Client: How does a nanobody grip a site made of a loop with exposed backbone, a few hydrophobic side chains and a polar chain end? My target is a matrixin from Catellatospora, possibly just one domain of it.

Target: MALPAFSVKPYDYNSLWQVPMDRALSAWNVTPTPVWITKSSSAKSIIVAQQYPGKTWFGLYTPHGSKPDRYFDIKLNSLEISKATTNFDKFVQYNLVHELGHALSLIDNPVTSQVSIMKYGVDFNLYYVPQQYDINDVNNYYN

Starting nanobody: DVQLVESGGGLVQPGGSLRLSCAASESIFRGNTMAWYRQGPGEQRELVAVITSRGFTKYADSVKGRFTISRDNAKNMVYLLMSNLRPEDTAVYYCNRKGGEPWGQGTQVTVSS

The two are predicted to dock like this:
């Protein structure tokens, strides 16, 4: 809890989903921050990609439990994501990077003129990894 | 200019201990999360331990309880004390700021009977 380090249960999808989902975890892990995301079969937290008919969101972070036993699920809506873009790889990666930001305690729509993957409406073709604002925000909390 | 110098590696028997040292330039070290990575034969470089500028630490599960990362902020030094070494710890060990480039030469640790 004092460190932005957590595990998620391993997921196993076809390469269309697996590759950009793995890139999202890597995108956070390579930042100059103490972030360290791993996969463990014993982890309670999950990331799932599936259809959610009737829902309009692309991704949803849901926290569970209370400190110190917090865990989460992140749902990627494969139906809405597949409909929305010709640049599938980057859009999947962007959505998961964004939702992982919530697991790191980042909030939506920070008040700033800088680019942030936590803002709605960012051009995901350009911005699909943590940005300098996001890196600074994490470091202010945890470094 | 570029100053990441790892040292302290060597050949050691299983169960042995080694202390790795990392000298880093002020620009790499100051205010940054520092880390040790390792790369075994034919493997990708993997994160082993991190230490934040405030001193909080985290370890890979494979080394937890056996390795201790520490830092000396006055000297811009990072250390990795490795105890109860196993053959699977055999690797080149690298230090850097978390997420940083470029890399130093690394220091070879070989655990073999």
């Amino acid at each position: 809890m004092a460190l932005p380090a957590f595990s998620v249960k391993p997921y196993d999808y076809n390469s269309l989903w697996q590759v950009p989902m793995d890139r999202a975890l890597s995108a956070w892990n390579v930042t100059p921050t103490p972030v360290w995301i791993t996969k463990s079969s014993s982890a309670k937290s999950i990331i799932v990609a599936q259809q959610y008919p009737g829902k309009t969101w692309f991704g949803l972070y849901t926290p569970h439990g209370s400190k110190p036993d917090r865990y989460f699920d992140i749902k990627l809506n494969s139906l809405e994501i597949s409909k929305a873009t010709t640049n599938f790889d980057k859009f999947v990666q962007y959505n998961l990077v964004h939702e992982l930001g919530h697991a790191l305690s980042l909030i939506d729509n920070p008040v700033t003129s800088q680019v942030s993957i936590m803002k709605y409406g960012v051009d995901f073709n350009l911005y699909y990894v943590p940005q300098q604002y996001d890196i600074n925000d994490v470091n202010n909390y945890y470094n | 200019d570029v100053q990441l110098v790892e040292s302290g590696g060597g050949l050691v028997q299983p169960g042995g201990s080694l202390r790795l040292s990392c000298a880093a330039s002020e620009s790499i070290f100051r205010g940054n999360t520092m880390a040790w990575y390792r790369q075994g034969p034919g493997e990708q470089r993997e994160l082993v331990a991190v230490i934040t500028s405030r001193g909080f630490t985290k370890y890979a599960d494979s080394v937890k309880g056996r390795f201790t990362i520490s830092r000396d902020n006055a000297k811009n030094m990072v250390y990795l004390l490795m105890s109860n070494l196993r053959p699977e710890d055999t690797a080149v060990y690298y230090c850097n700021r978390k997420g940083g480039e470029p890399w130093g030469q690394g220091t070879q640790v070989t655990v073999s009977s």

Consultant: It has to cover the hydrophobic groups while giving hydrogen-bond partners to the polar ones it hides from water. None of these binders has been made or assayed, so structures and binding effects alike are predictions. Numbering runs sequentially along each chain, with no antibody scheme.

At the start, the binder's CDR1 and CDR2 meet target P34 and the terminal N143, while framework and CDR2 residues cover target W36. In CDR3, binder K98 reaches the backbone of the target's loop.

Client: Taking the starting design as the parent, what does R54F do in CDR2?

Consultant: Predicted affinity falls sharply. Binder R54 lies against target N143 and hydrogen bonds to its backbone. Phenylalanine's side chain cannot donate that bond, which may be the problem, but the variant has no reliable pose to inspect.

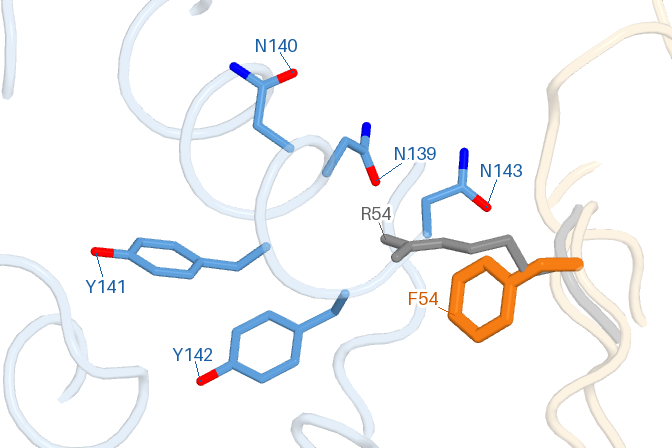
R54F laid onto the parent's pose near target Y141, Y142 and N143, with the old side chain gray, the new one orange and target residues blue. These views use one predicted model apiece and draw its polar contacts as dashes; only those that persist from model to model count as bonds in the text.

Client: And S53P, next door?

Consultant: It is predicted to be strongly deleterious. Binder S53 hydrogen bonds to target N143 through both backbone and side chain. Proline, with neither a backbone NH nor a hydroxyl, only rests against it. Binder T52 also loses touch with N143, and K98 with the target's T33, suggesting a wider disturbance.

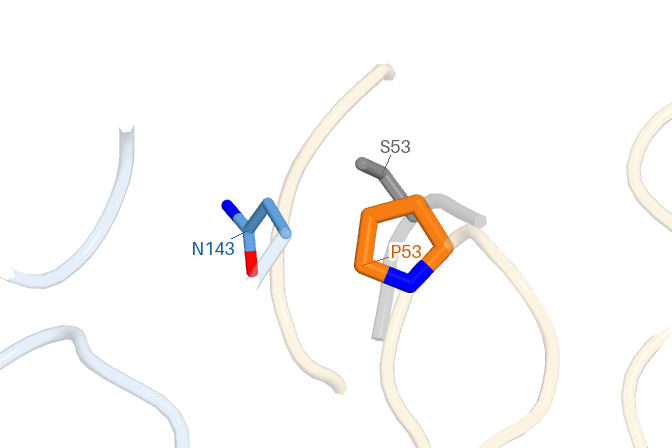
S53P beside target N143.

Client: What about T33V in the binder's CDR1?

Consultant: Predicted affinity increases, and this becomes the parent. The threonine touches target P34 and hydrogen bonds to N143. Valine gives up that bond but nestles against target T33, P34 and N143, while binder K98 shifts its packing from target T33 to P32. A methyl in place of the hydroxyl probably suits the proline-rich surface better.

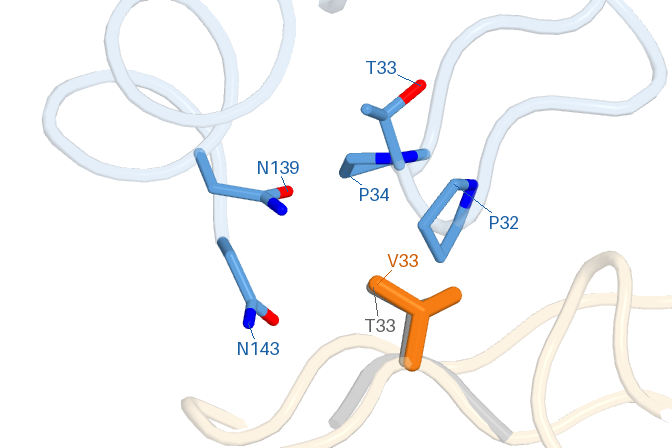
Binder T33V with target T33, P34 and N143.

Client: How does R54L fare on that parent?

Consultant: It is predicted to bind much worse. Here binder R54 hydrogen bonds to the backbone of target Y141 as well as N143. Leucine still touches N143 but loses those bonds, and binder K98 comes off target P32. Hydrophobic contact seems a poor substitute at this helix end.

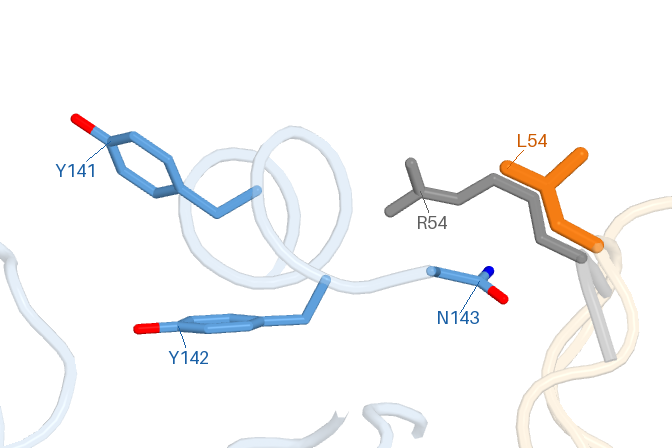
R54L near target Y141, Y142 and N143.

Client: And R54H?

Consultant: Predicted affinity decreases. Histidine keeps a bond to the backbone of target N143 but loses the Y141 bond and the packing on N143. Binder K98 again leaves target P32. A shorter, mostly neutral donor apparently does only part of arginine's job.

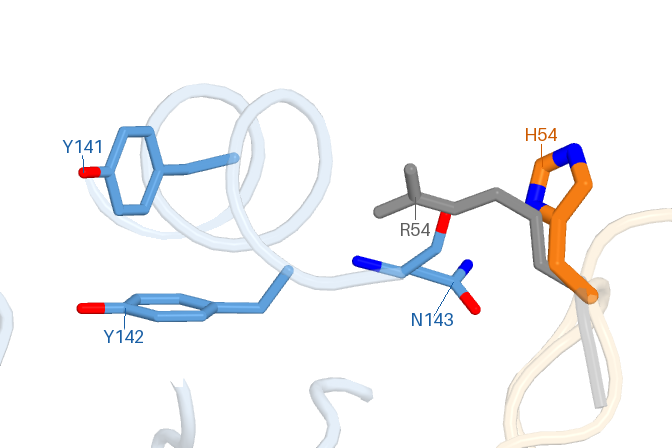
R54H near target Y141, Y142 and N143.

Client: What happens with S53N?

Consultant: It is predicted to be neutral, so serine stays. Asparagine loses the side-chain bond to target N143 but keeps the one from the binder's backbone. Together with the proline result, that suggests the backbone matters more here than the hydroxyl.

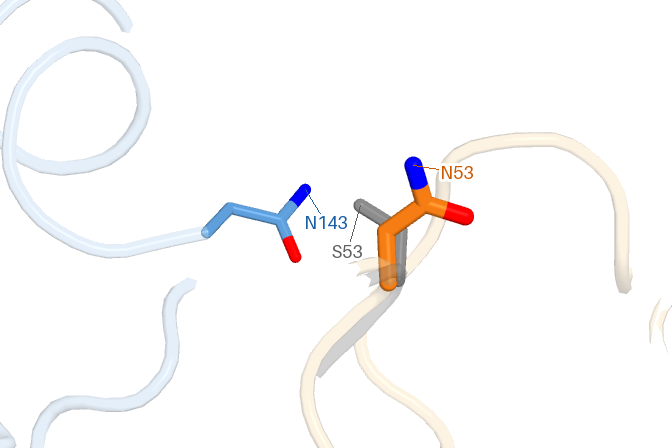
S53N beside target N143.

Client: What does K98R do in CDR3?

Consultant: The mutation is expected to hurt. Binder K98 hydrogen bonds to the backbone of target N29, T31, T33 and V35. Arginine keeps the charge and adds packing on target T33, but misses the T31 bond. Lysine's compact ammonium group probably fits this cluster of carbonyls better than a flat guanidinium.

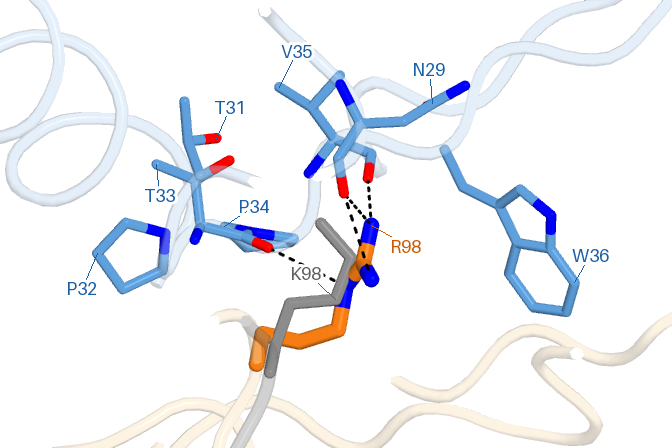
K98R with target N29, T31, P32, T33 and V35.

Client: And K98I?

Consultant: Predicted affinity decreases greatly, and no dependable pose emerges. Isoleucine has no side-chain donor to replace lysine's bonds to the target loop, so I infer that those carbonyls are left without a partner.

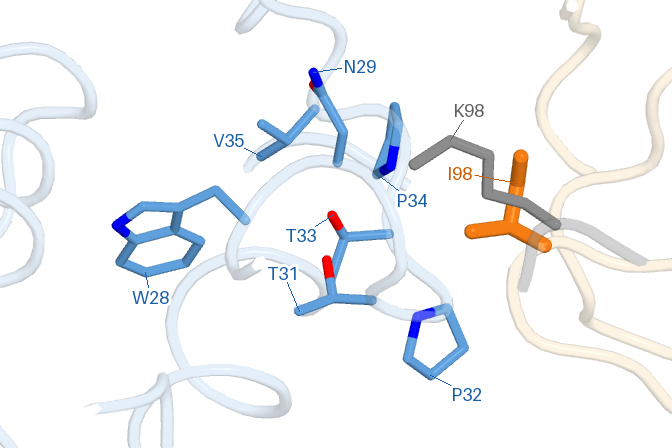
K98I laid onto the parent's pose near target N29, T31, T33 and V35.

Client: What about Y59G in CDR2?

Consultant: It is predicted to be beneficial and is carried forward. Binder residue 59 only grazes target W36, whether as tyrosine or glycine, so the contacts do not explain the gain.

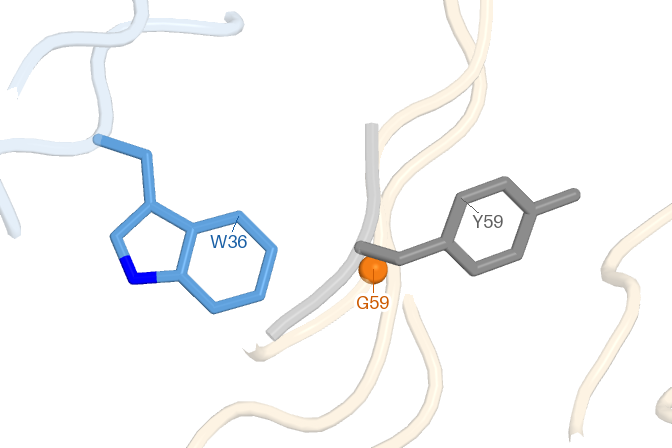
Y59G near target W36.

Client: How does G99K do in CDR3?

Consultant: Predicted affinity falls steeply. Binder G99 just brushes target V30 and T31, whereas lysine presses against both and P32. More contact is not always useful: the added bulk or charge may disturb neighbouring binder K98, or the loop may need glycine's flexibility.

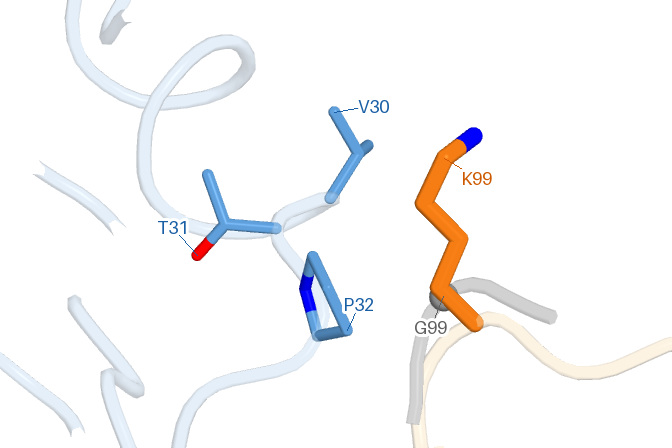
G99K with target V30, T31 and P32.

Client: What is the effect of R54N?

Consultant: The variant is predicted to bind worse. In this parent, binder R54 touches target M1 and N143 and bonds to the backbone of Y141 and N143. Asparagine holds no stable contact with the target. It is polar, but probably too short.

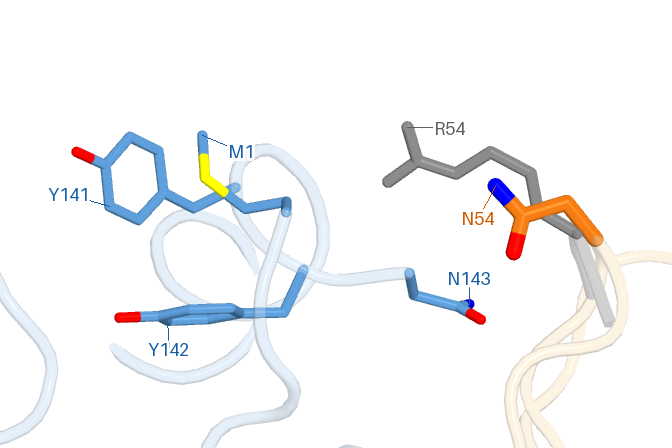
R54N near target M1, Y141 and N143.

Client: And V33G in the binder?

Consultant: It is expected to hurt badly, and the complex has no trustworthy pose. Glycine removes the side chain that sits against target T33, P34 and N143, plausibly leaving a gap and loosening CDR1.

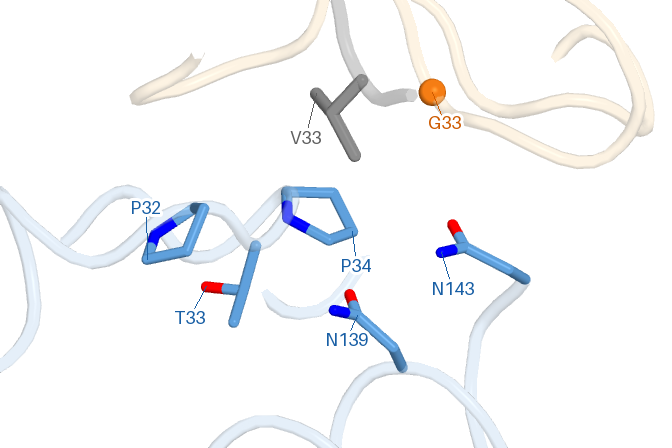
Binder V33G with target T33, P34 and N143.

Client: What does T52Y do in CDR2?

Consultant: Predicted affinity decreases sharply. Binder T52 fits against target P34 and N143, and a tyrosine ring may be too large for that space. With no convincing pose for the variant, crowding remains an inference.

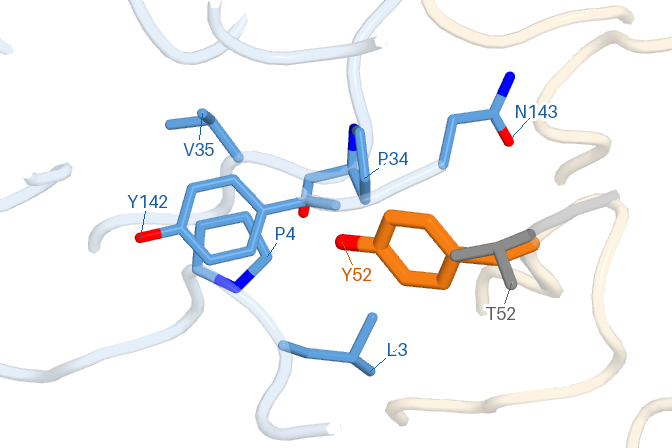
T52Y laid onto the parent's pose near target L3, P34 and N143.

Client: How about V50L, also in CDR2?

Consultant: Predicted affinity rises, making this the new parent. Binder V50 touches only target W36, while leucine reaches P34 as well. The extra carbon seems to let it bridge the two rings and cover more hydrophobic surface.

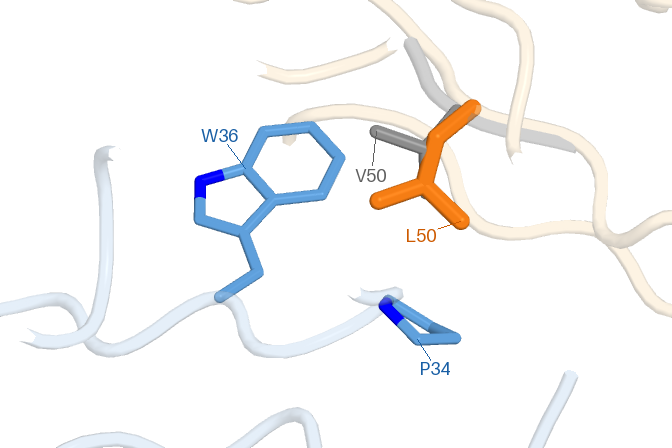
V50L with target P34 and W36.

Client: And L50Y from there?

Consultant: Predicted affinity is about unchanged, so leucine is kept. Tyrosine retains target P34 and W36, adds L3 and hydrogen bonds to the P34 backbone. Binder K98 meanwhile shifts its packing from target P32 to T33. There is room for a ring, though the new bond may only repay the cost of taking its hydroxyl out of water.

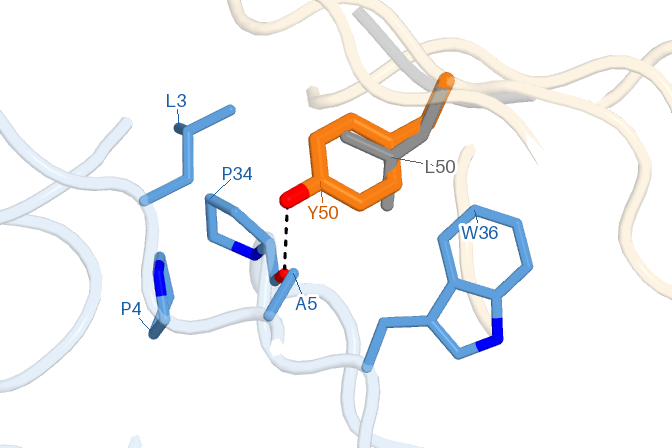
L50Y with target L3, P34 and W36.

Client: What happens with the binder's V33M?

Consultant: It is predicted to be highly deleterious. Methionine keeps target T33 and P34 but trades N143 for P32, which binder K98 no longer touches. Binder R54 gains a bond to the backbone of target Y142, without making up the loss. Given the threonine and glycine results, this spot seems to need a compact, branched shape.

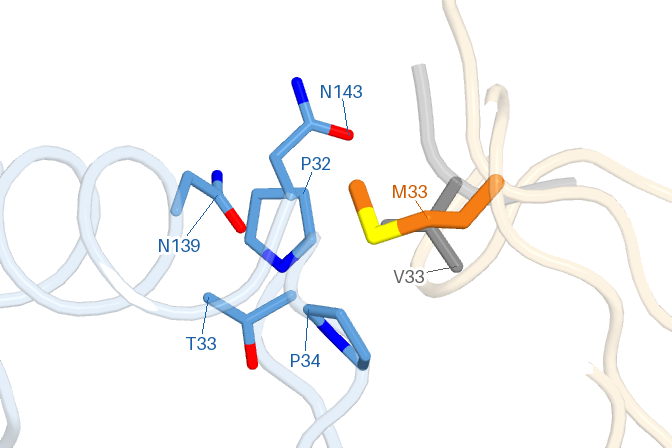
Binder V33M with target P32, T33, P34 and N143.

Client: And L50I?

Consultant: It is predicted to bind about as well, and the parent stands. Isoleucine, like leucine, spans target P34 and W36. Reaching both appears to matter more than where the side chain branches.

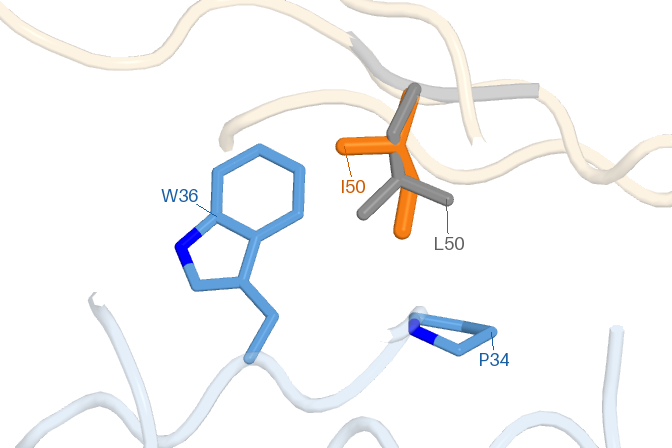
L50I with target P34 and W36.

Client: What does K58N do in CDR2?

Consultant: The mutation is predicted to be neutral and is not kept. Binder K58 lies against target A5 and W36, and asparagine keeps W36 while exchanging A5 for L3. The positive charge seems dispensable here.

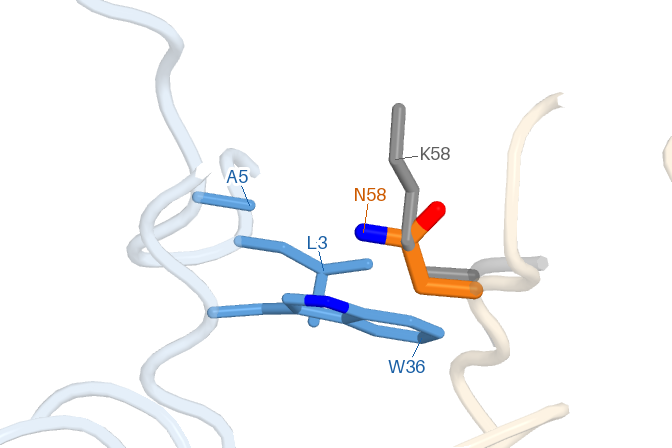
K58N with target L3, A5 and W36.

Client: Which design comes out best overall?

Consultant: The one with T33V+V50L+Y59G. It is predicted to bind far better than the starting nanobody, with a confidently modelled interface.

Final nanobody: DVQLVESGGGLVQPGGSLRLSCAASESIFRGNVMAWYRQGPGEQRELVALITSRGFTKGADSVKGRFTISRDNAKNMVYLLMSNLRPEDTAVYYCNRKGGEPWGQGTQVTVSS

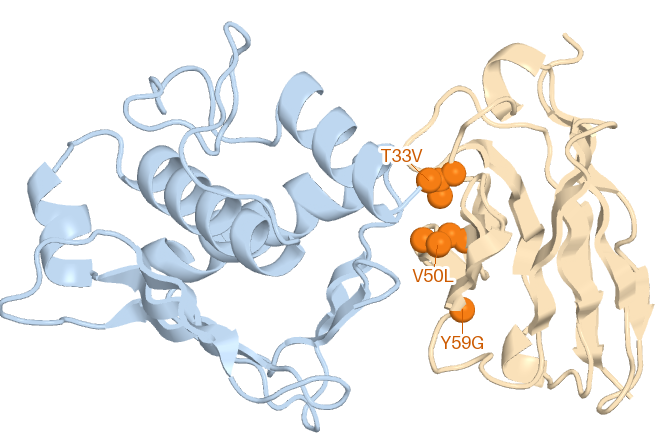
The final complex, with the target pale blue, the binder pale orange and the side chains that differ from the start as orange spheres.

Client: So what does this target want from a binder?

Consultant: The predictions favor well-placed hydrogen-bond donors on either side of closely fitted hydrophobic packing. Binder K98 serves the backbone of target N29, T31, T33 and V35, and even arginine is a poorer match. At the target's chain end, they favor the long, charged binder R54 for Y141 and N143, and an intact backbone NH at binder position 53.

In between, they favor valine at binder position 33 against target P34, and leucine, isoleucine or tyrosine at 50 to span P34 and W36. Binder L47, K58 and A60 also cover W36, and position 58 accepts asparagine. Glycine is favored at 59, for reasons the contacts leave open.

On the binder, they argue against hydrophobic replacements at 54 or 98, shorter polar ones at 54, proline at 53, glycine or methionine at 33, tyrosine at 52 and lysine at 99.